Designing an antibody against a Sphingomonadaceae Wbl-type protein

How does an antibody grip a surface crowded with negative charge? This site on a 4Fe-4S Wbl-type domain-containing protein from Sphingomonadaceae is mostly helical and rich in aspartate and glutamate. Burying those groups strips away their water, so a binder must offer polar partners while also fitting the nonpolar patches nearby. Every structure and outcome here comes from computation, with no assay behind it.

Target sequence: MNENDRRFLQGWGDELSPTLDENYELVTGMARVPVCVACPMAQWYKLEHPPSKPSEEPRQATLECFCTAYRGVMYDGRRVVTACDARLDALKSESGDLE

Starting antibody Fv: VH: DVQLQESGPSLVKPSQTLSLTCSVTGDSISSGLLSWIRKFPGNRLEYMGYVTSSGRTRYNPSLKSRISITRDTSKNQYYLDLNSVTTEDTATYYCANRNLDYWGQGTLVTVSA VL: DIVLTQSPATLSVTPGNSVSLSCRASQSINDYLHWYQQKSHESPRLLIKYASTLESGIPSRFSGSGSGTDFTLSINSVETEDFGMYFCQQGFTRLPTFGGGTKLEIK

Structure prediction before any mutation:
């Protein structure tokens, strides 16, 4: 995990989304943490994976991220966004740079 | 740069509320998350909880019925209240920033009858 | 609850010699392990973040290694200013936990 991803995650910015906050270990368990974890345009959701048979153990839940800027799923456990112009723009607006 | 300083009484009686203030200077990071940590006699450290810039809190489950962390944004101050203290709450109390790389000097609070 | 077990509890060393301090986690914490120094009457000072990244301003004789459950802080050629307590801290869970500490003292 690169240092910038660690800084955002450890630093907690202003606030993690409720889904990320409640499922923090699913985030720190990622091989690479997307910058979307600290992005106002990100909508995180948790997927449960019911077992095929009632007697089987449930599989570990997973996280996905829908991005309202790009209007699509930008994280599903595969490719990881590590730099994003839309995120930087959204953070500047939200940080309260007053004119 | 940021500077953190704890203040409050050094002696509290059992069953009372321990109340501490963390004053933050160097306002460039005053919008950040603030943590409270304590160190017991015998060098055991315990993370107590945090408050975010929006006022959201999270507490160590061992303390959550007794602990309150609050913030006054106009004074750049953060507060720790710990209710119903016992001698087991005797410790040095620290506030620290979100990355735990800036710590206050610590204030020793003794709980004694 | 992630327990961090530090060893040894006390380590006596002659200045100029090198030492290694161990921190073991009760479960994998990936590389979310940080090291602090605390001298008498001082606040904790961050030395190493993310297992191996040296904090700005920390002397290069300090280094960290490990991932998962086994972590090591190394001090090459201990100086008299290095004596004190050393703590590891995990940032894998939302609320961090600390190890019990290793006291580094003069032999």
């Amino acid at each position: 995990m690169n240092e910038n991803d660690r800084r955002f995650l450890q630093g907690w910015g202003d606030e993690l989304s409720p889904t990320l906050d409640e499922n923090y270990e699913l985030v720190t368990g990622m091989a690479r943490v997307p910058v979307c974890v600290a992005c106002p345009m990100a909508q995180w959701y948790k997927l449960e994976h019911p077992p095929s048979k009632p007697s089987e153990e449930p599989r570990q839940a997973t996280l996905e991220c829908f991005c309202t800027a790009y209007r699509g799923v930008m994280y599903d456990g595969r490719r990881v966004v590590t730099a994003c112009d839309a995120r930087l723009d959204a953070l500047k607006s939200e940080s309260g740079d007053l004119e | 740069d940021v500077q953190l300083q704890e203040s409050g009484p050094s002696l509290v009686k059992p069953s009372q509320t321990l109340s501490l203030t963390c004053s933050v200077t160097g306002d460039s990071i005053s919008s950040g998350l603030l943590s409270w940590i304590r160190k017991f006699p015998g060098n055991r450290l315990e993370y107590m909880g945090y408050v975010t810039s929006s006022g959201r809190t999270r507490y160590n489950p061992s303390l959550k019925s007794r602990i309150s962390i609050t913030r006054d944004t106009s004074k750049n101050q953060y507060y720790l209240d710990l209710n119903s203290v016992t001698t087991e709450d005797t410790a040095t109390y620290y506030c620290a920033n979100r990355n735990l790389d800036y710590w206050g000097q610590g204030t020793l609070v003794t709980v004694s009858a | 609850d992630i327990v961090l077990t530090q060893s040894p509890a006390t380590l006596s060393v002659t200045p100029g010699n090198s030492v290694s301090l161990s921190c073991r986690a009760s479960q994998s914490i990936n590389d979310y392990l940080h090291w602090y120094q605390q001298k008498s009457h001082e606040s904790p000072r961050l030395l190493i973040k993310y297992a191996s990244t040296l904090e700005s301003g920390i002397p290069s004789r300090f280094s960290g290694s490990g991932s998962g459950t086994d972590f090591t802080l190394s001090i090459n050629s201990v100086e008299t200013e290095d004596f004190g307590m050393y703590f590891c801290q995990q940032g894998f869970t939302r609320l961090p936990t600390f190890g019990g500490g290793t006291k580094l003292e003069i032999k």

Numbering is sequential along each chain. Antibody residues are marked heavy or light, and unmarked residues belong to the target. At the start, heavy CDR-H2 faces Asp14, Glu15 and Asp21, while the light chain covers Met1, Arg6, Leu9 and the helix around Thr28. Each round modifies the baseline, the best design so far.

Q: Does light Y32W cost us anything in binding?

A: Binding is predicted to hold about level, so the baseline stays. In CDR-L1, tryptophan covers Met1, Leu9 and Thr28 as tyrosine does, and adds a hydrogen bond to the Thr28 backbone. Light Asn30 loses its own bond to that backbone, which may cancel the gain.

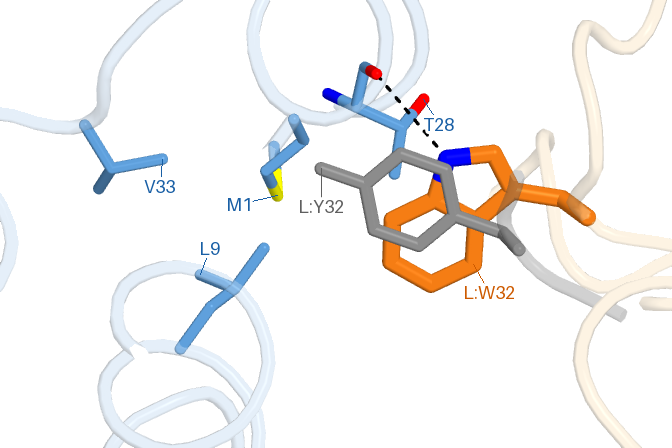
Light Y32W beside Met1, Leu9 and Thr28, with the old side chain gray, the new one orange and target residues blue. Throughout, dashed lines are the polar contacts of just the one model drawn; only those that persist from model to model count as bonds in the text.

Q: What does heavy R98S/light Y50A do to complex formation?

A: It is predicted to be favoured, and this becomes the baseline. In CDR-H3, heavy Arg98 only grazes Gln10, Gly11 and Gly13, and serine just brushes Gln10. In CDR-L2, light Tyr50 rests on Met1 and Arg6, whereas alanine finds no steady partner. The antibody shifts position, so removing bulk may allow a better fit, though neither change can be credited alone.

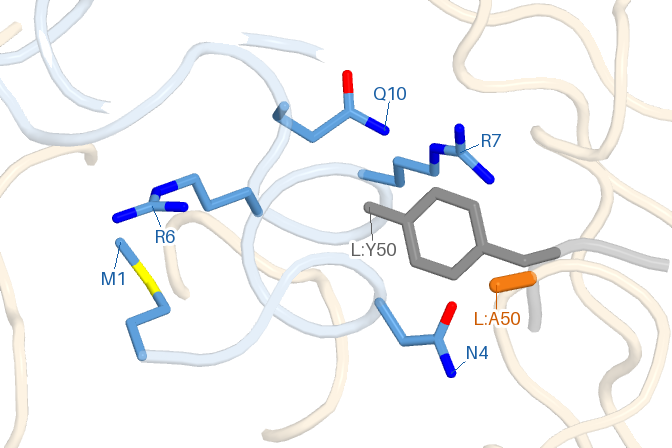
Light Y50A near Met1, Arg6 and Gln10.

Q: With heavy T52K/light Y32W, would the complex be more or less stable?

A: More stable, by prediction, and both changes carry forward. The antibody moves again. Heavy position 52, in CDR-H2, trades threonine's hydrogen bond to Glu15 for a lysine that lies against Asp14, bonds to the Gly13 and Leu16 backbones and forms a salt bridge with Asp21. Light Tyr32 covers only Thr28 in the outgoing baseline, while tryptophan also spans Met1, Arg6, Leu9 and Gln10 and bonds to the Thr28 backbone. Both look well matched, but this round cannot separate them.

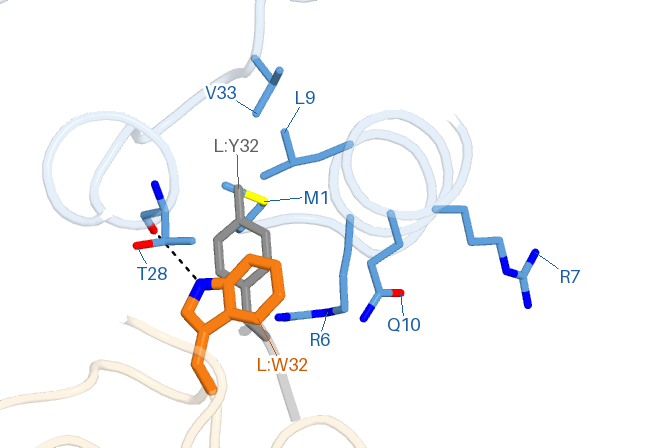
Light Y32W among Met1, Arg6, Leu9, Gln10 and Thr28.

Q: How does heavy L33V/light F92Y affect affinity?

A: Predicted affinity falls sharply, and the baseline stands. In CDR-H1, valine presses on Asp14, which heavy Leu33 hardly reaches. In CDR-L3, tyrosine keeps light Phe92's packing against Glu25, Thr28 and Gly29 and adds a bond to the Glu25 backbone. Heavy Ser31 and Ser53 lose backbone bonds with Asp14, but the contacts do not explain so large a drop.

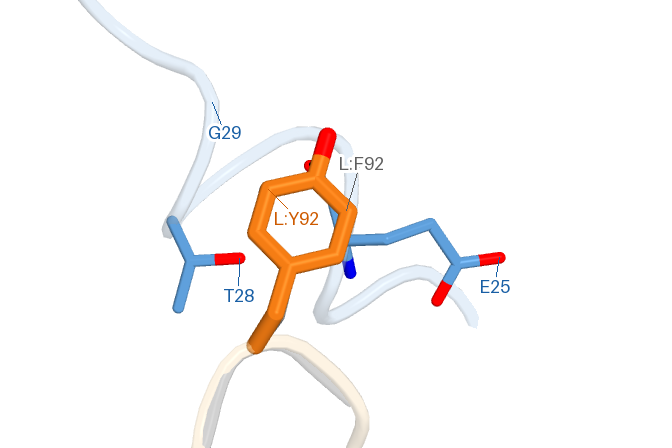
Light F92Y beside Glu25, Thr28 and Gly29.

Q: Is there a price in binding for light W32F/F92R?

A: Yes, the model predicts weaker binding, so neither is kept. Phenylalanine at light 32 covers just Met1 and Thr28 and lacks tryptophan's hydrogen bond. Arginine at light 92 bonds to Thr28 and the Glu25 backbone but gives up the ring's packing. Polar contacts seem a poor exchange for aromatic coverage here.

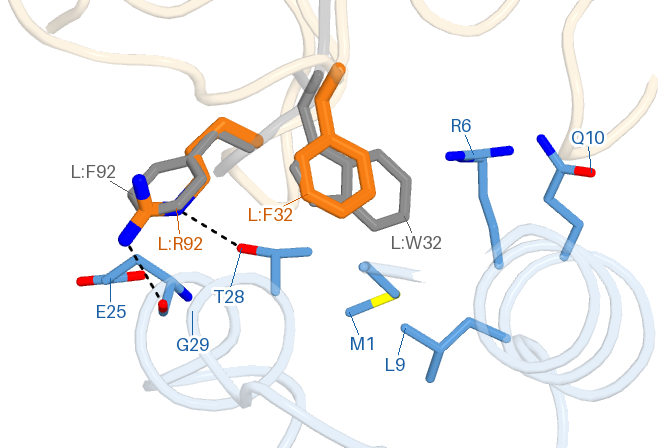
Light W32F/F92R near Met1, Leu9, Glu25 and Thr28.

Q: What would you predict for complex formation with heavy K52N/light T93S?

A: It is predicted to be disfavoured, and the baseline stays. Asparagine bonds to the Asp14 backbone but loses lysine's links to Gly13, Leu16 and Asp21. In CDR-L3, light Thr93 merely skims Tyr24, and serine settles against Glu25. The missing salt bridge is a plausible cause.

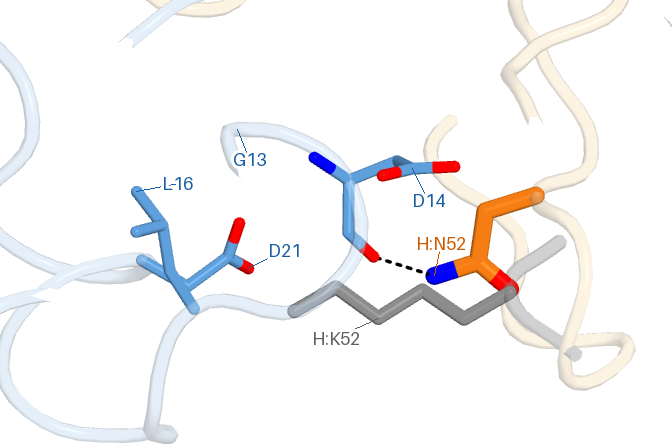
Heavy K52N near Gly13, Asp14, Leu16 and Asp21.

Q: Would heavy R58I/light R94F make the complex more or less stable?

A: Much less stable in the model, so both are dropped. Heavy Arg58, in CDR-H2, pairs with Glu22 and bonds to the Asp21 backbone, whereas isoleucine simply leans on Asp21. Light Arg94, in CDR-L3, pairs with Asp21, bonds to the Gly13 backbone and rests on Tyr24; phenylalanine makes only glancing contact. Nonpolar groups probably leave these carboxylates poorly compensated.

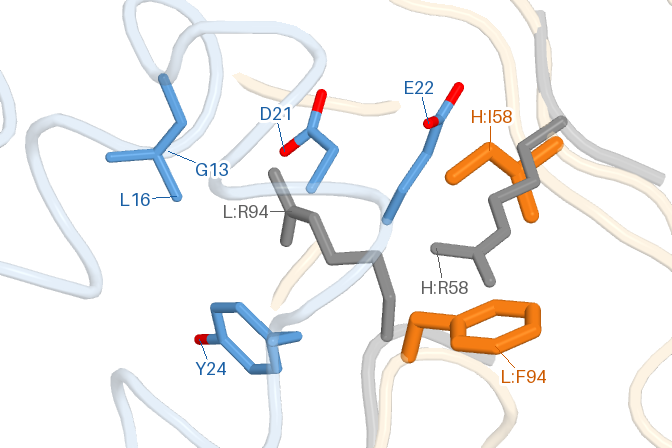
Heavy R58I/light R94F around Asp21, Glu22 and Tyr24.

Q: What is the effect of heavy R58Q on affinity?

A: Predicted affinity increases, giving a new baseline. Glutamine gives up the Glu22 salt bridge but keeps the bond to the Asp21 backbone. Heavy Lys52 now bonds to the Asp14 backbone, and light Arg94 nestles against Asp21. A neutral hydrogen-bond donor may ease crowding among the nearby positive charges.

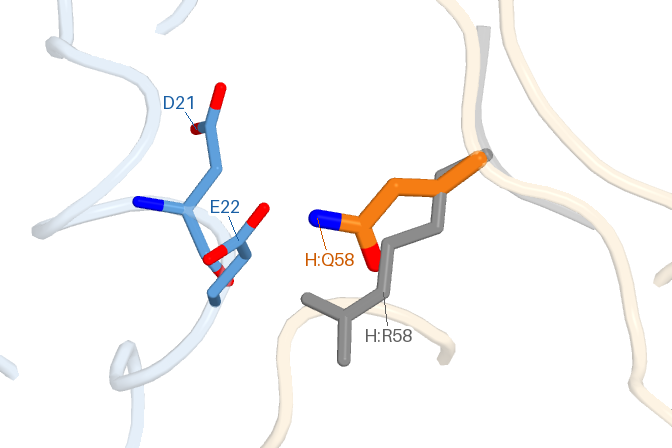
Heavy R58Q beside Asp21 and Glu22.

Q: Does heavy R56K cost any binding?

A: Yes, a loss is predicted, and arginine stays. Lysine preserves this CDR-H2 position's salt bridge with Asp21, but loses the Leu16 backbone bond and the packing on Pro18. Heavy Lys52, Ser53 and Gln58 also lose hydrogen bonds. Arginine's broad guanidinium group apparently supplies more than charge.

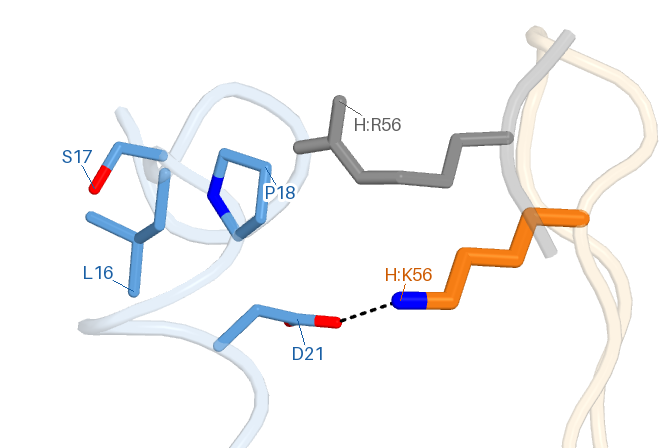
Heavy R56K near Leu16, Pro18 and Asp21.

Q: How should complex formation respond to heavy K52Q/light W32F?

A: It is predicted to be strongly disfavoured, leaving the baseline in place. The antibody shifts, and glutamine touches Glu15 and keeps the Leu16 backbone bond but loses Asp14 and Asp21. Phenylalanine retains only Leu9 and Thr28 from tryptophan's footprint. Either loss could contribute.

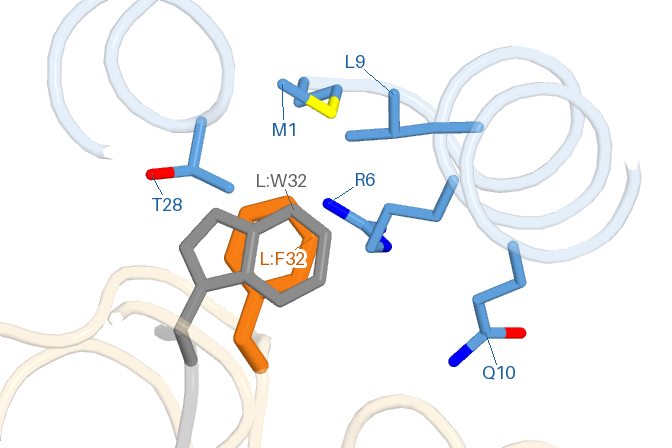
Light W32F near Met1, Arg6, Leu9 and Thr28.

Q: If heavy K52T went in, would the complex be more or less stable?

A: Far less stable, as modelled, so lysine stays. Threonine still lies against Asp14, but the Asp21 salt bridge and the bonds to the Asp14 and Leu16 backbones disappear. This single change isolates the lysine's value, which probably lies in its reach and charge together.

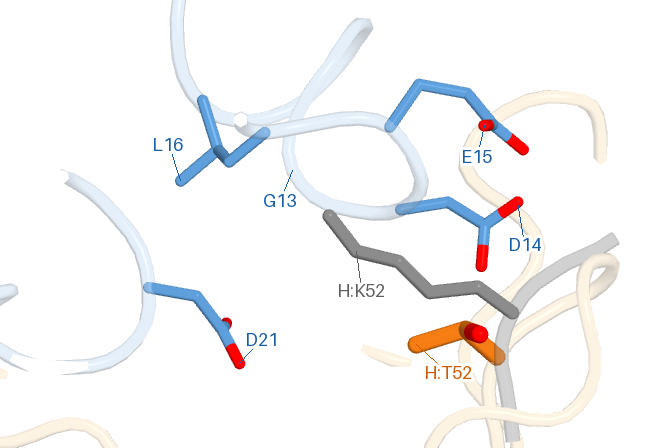
Heavy K52T near Asp14, Leu16 and Asp21.

Q: What happens to affinity with heavy Y50L/K52S?

A: Predicted affinity decreases, and neither change is kept. In CDR-H2, heavy Tyr50 only brushes Asp21, and leucine has no lasting contact. Serine grazes Asp14 and makes none of lysine's bonds, the likely source of the loss. The contacts do not show why this drop is milder than with threonine.

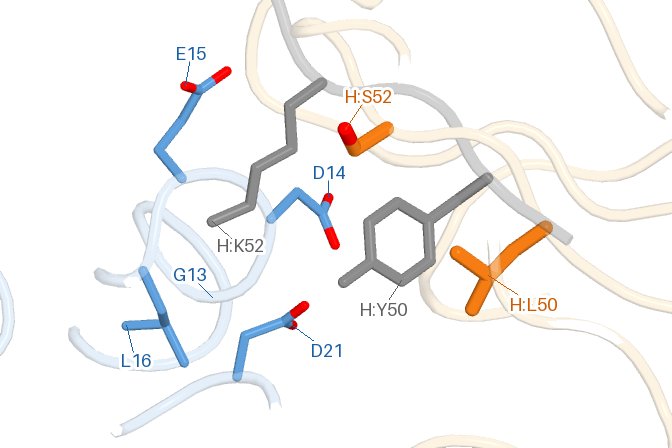
Heavy Y50L/K52S near Asp14, Leu16 and Asp21.

Q: Do we give up any binding with light W32D?

A: Yes, a large loss is predicted, and tryptophan stays. The model cannot place this variant reliably, so its contacts are unknown. A small carboxylate would presumably be a poor replacement for a broad ring over Met1, Leu9 and Thr28.

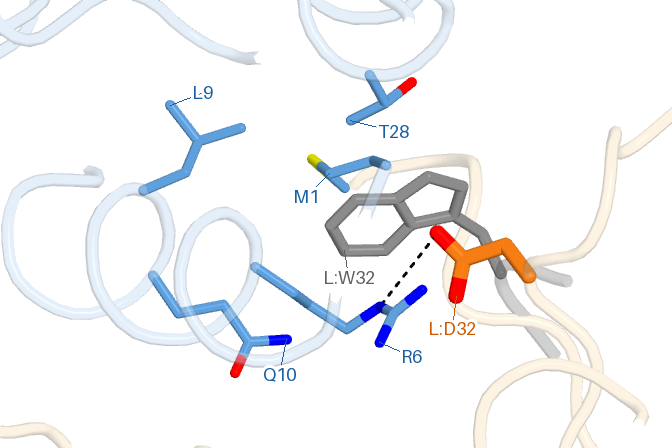
Light W32D with Met1, Leu9 and Thr28.

Q: What outcome do you expect for complex formation with heavy R56K/light T93I?

A: It is predicted to be strongly disfavoured, and the baseline holds. No trustworthy arrangement emerges to compare with heavy Arg56's hold on Leu16, Pro18 and Asp21, or light Thr93's faint touch on Tyr24. The lysine alone does less harm, so isoleucine may add a penalty.

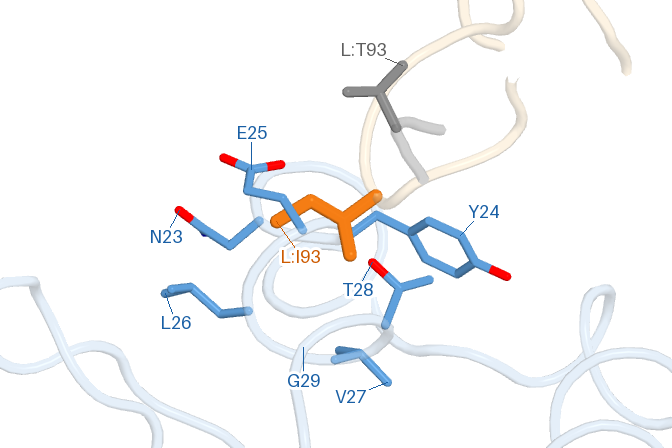
Light T93I near Tyr24 and Glu25, with the variant laid onto the baseline's pose.

Q: Would the complex be more or less stable with heavy K52T/light W32F?

A: Much less stable, the prediction says, so both are discarded. The antibody shifts, and threonine keeps none of lysine's contacts. Phenylalanine sits on Phe8 and Thr28, abandoning the rest of tryptophan's patch. The threonine alone causes a large drop, so phenylalanine's share is unclear.

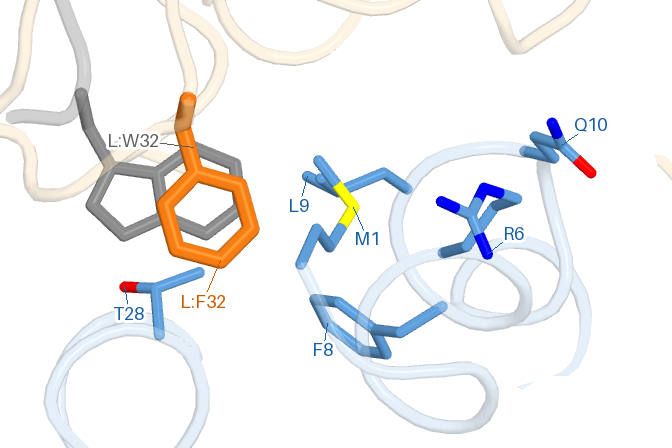
Light W32F near Phe8, Leu9 and Thr28.

Q: How would you evaluate heavy S31R for affinity?

A: No discernible effect is predicted, and the baseline remains. In CDR-H1, serine skims Gly11 and Asp14, while arginine rests on Trp12 and makes backbone-to-backbone bonds with Gly13 and Asp14. Heavy Lys52 loses its bond to the Asp14 backbone, perhaps offsetting these gains.

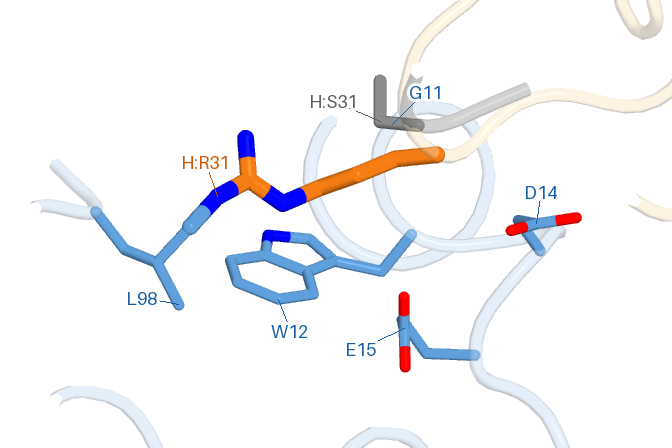
Heavy S31R near Gly11, Trp12 and Asp14.

The best design is the baseline from round eight, carrying heavy T52K/R58Q/R98S and light Y32W/Y50A. It is predicted to bind far better than the start, with a confidently modelled interface.

Final design: VH: DVQLQESGPSLVKPSQTLSLTCSVTGDSISSGLLSWIRKFPGNRLEYMGYVKSSGRTQYNPSLKSRISITRDTSKNQYYLDLNSVTTEDTATYYCANSNLDYWGQGTLVTVSA VL: DIVLTQSPATLSVTPGNSVSLSCRASQSINDWLHWYQQKSHESPRLLIKAASTLESGIPSRFSGSGSGTDFTLSINSVETEDFGMYFCQQGFTRLPTFGGGTKLEIK

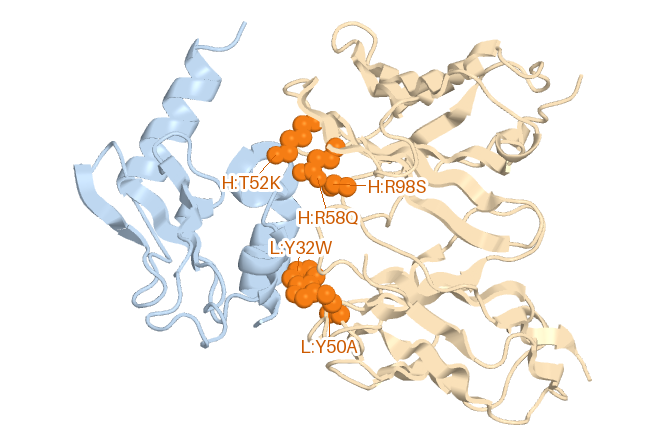
The whole final complex, with the target pale blue, the antibody pale orange and side chains that differ from the start as orange spheres.

For this target, the predictions favour long, positive side chains converging on Asp21: heavy Lys52, heavy Arg56 and light Arg94, each also bonding to backbone between Gly13 and Leu16. Beside them, heavy 58 does better as neutral glutamine than as arginine, and heavy Ser53 bonds to Asp14. On the other side, they favour aromatic coverage, with light Trp32 across Met1, Arg6, Leu9, Gln10 and Thr28, and light Phe92 against Glu25, Thr28 and Gly29. Small residues at heavy 98 and light 50 are favoured as a pair.

The predictions argue against neutral replacements at heavy 52, lysine at heavy 56, aspartate at light 32, and making heavy 58 and light 94 nonpolar together. On this acidic surface, they reward positive charge where its side chain also fits the target's backbone.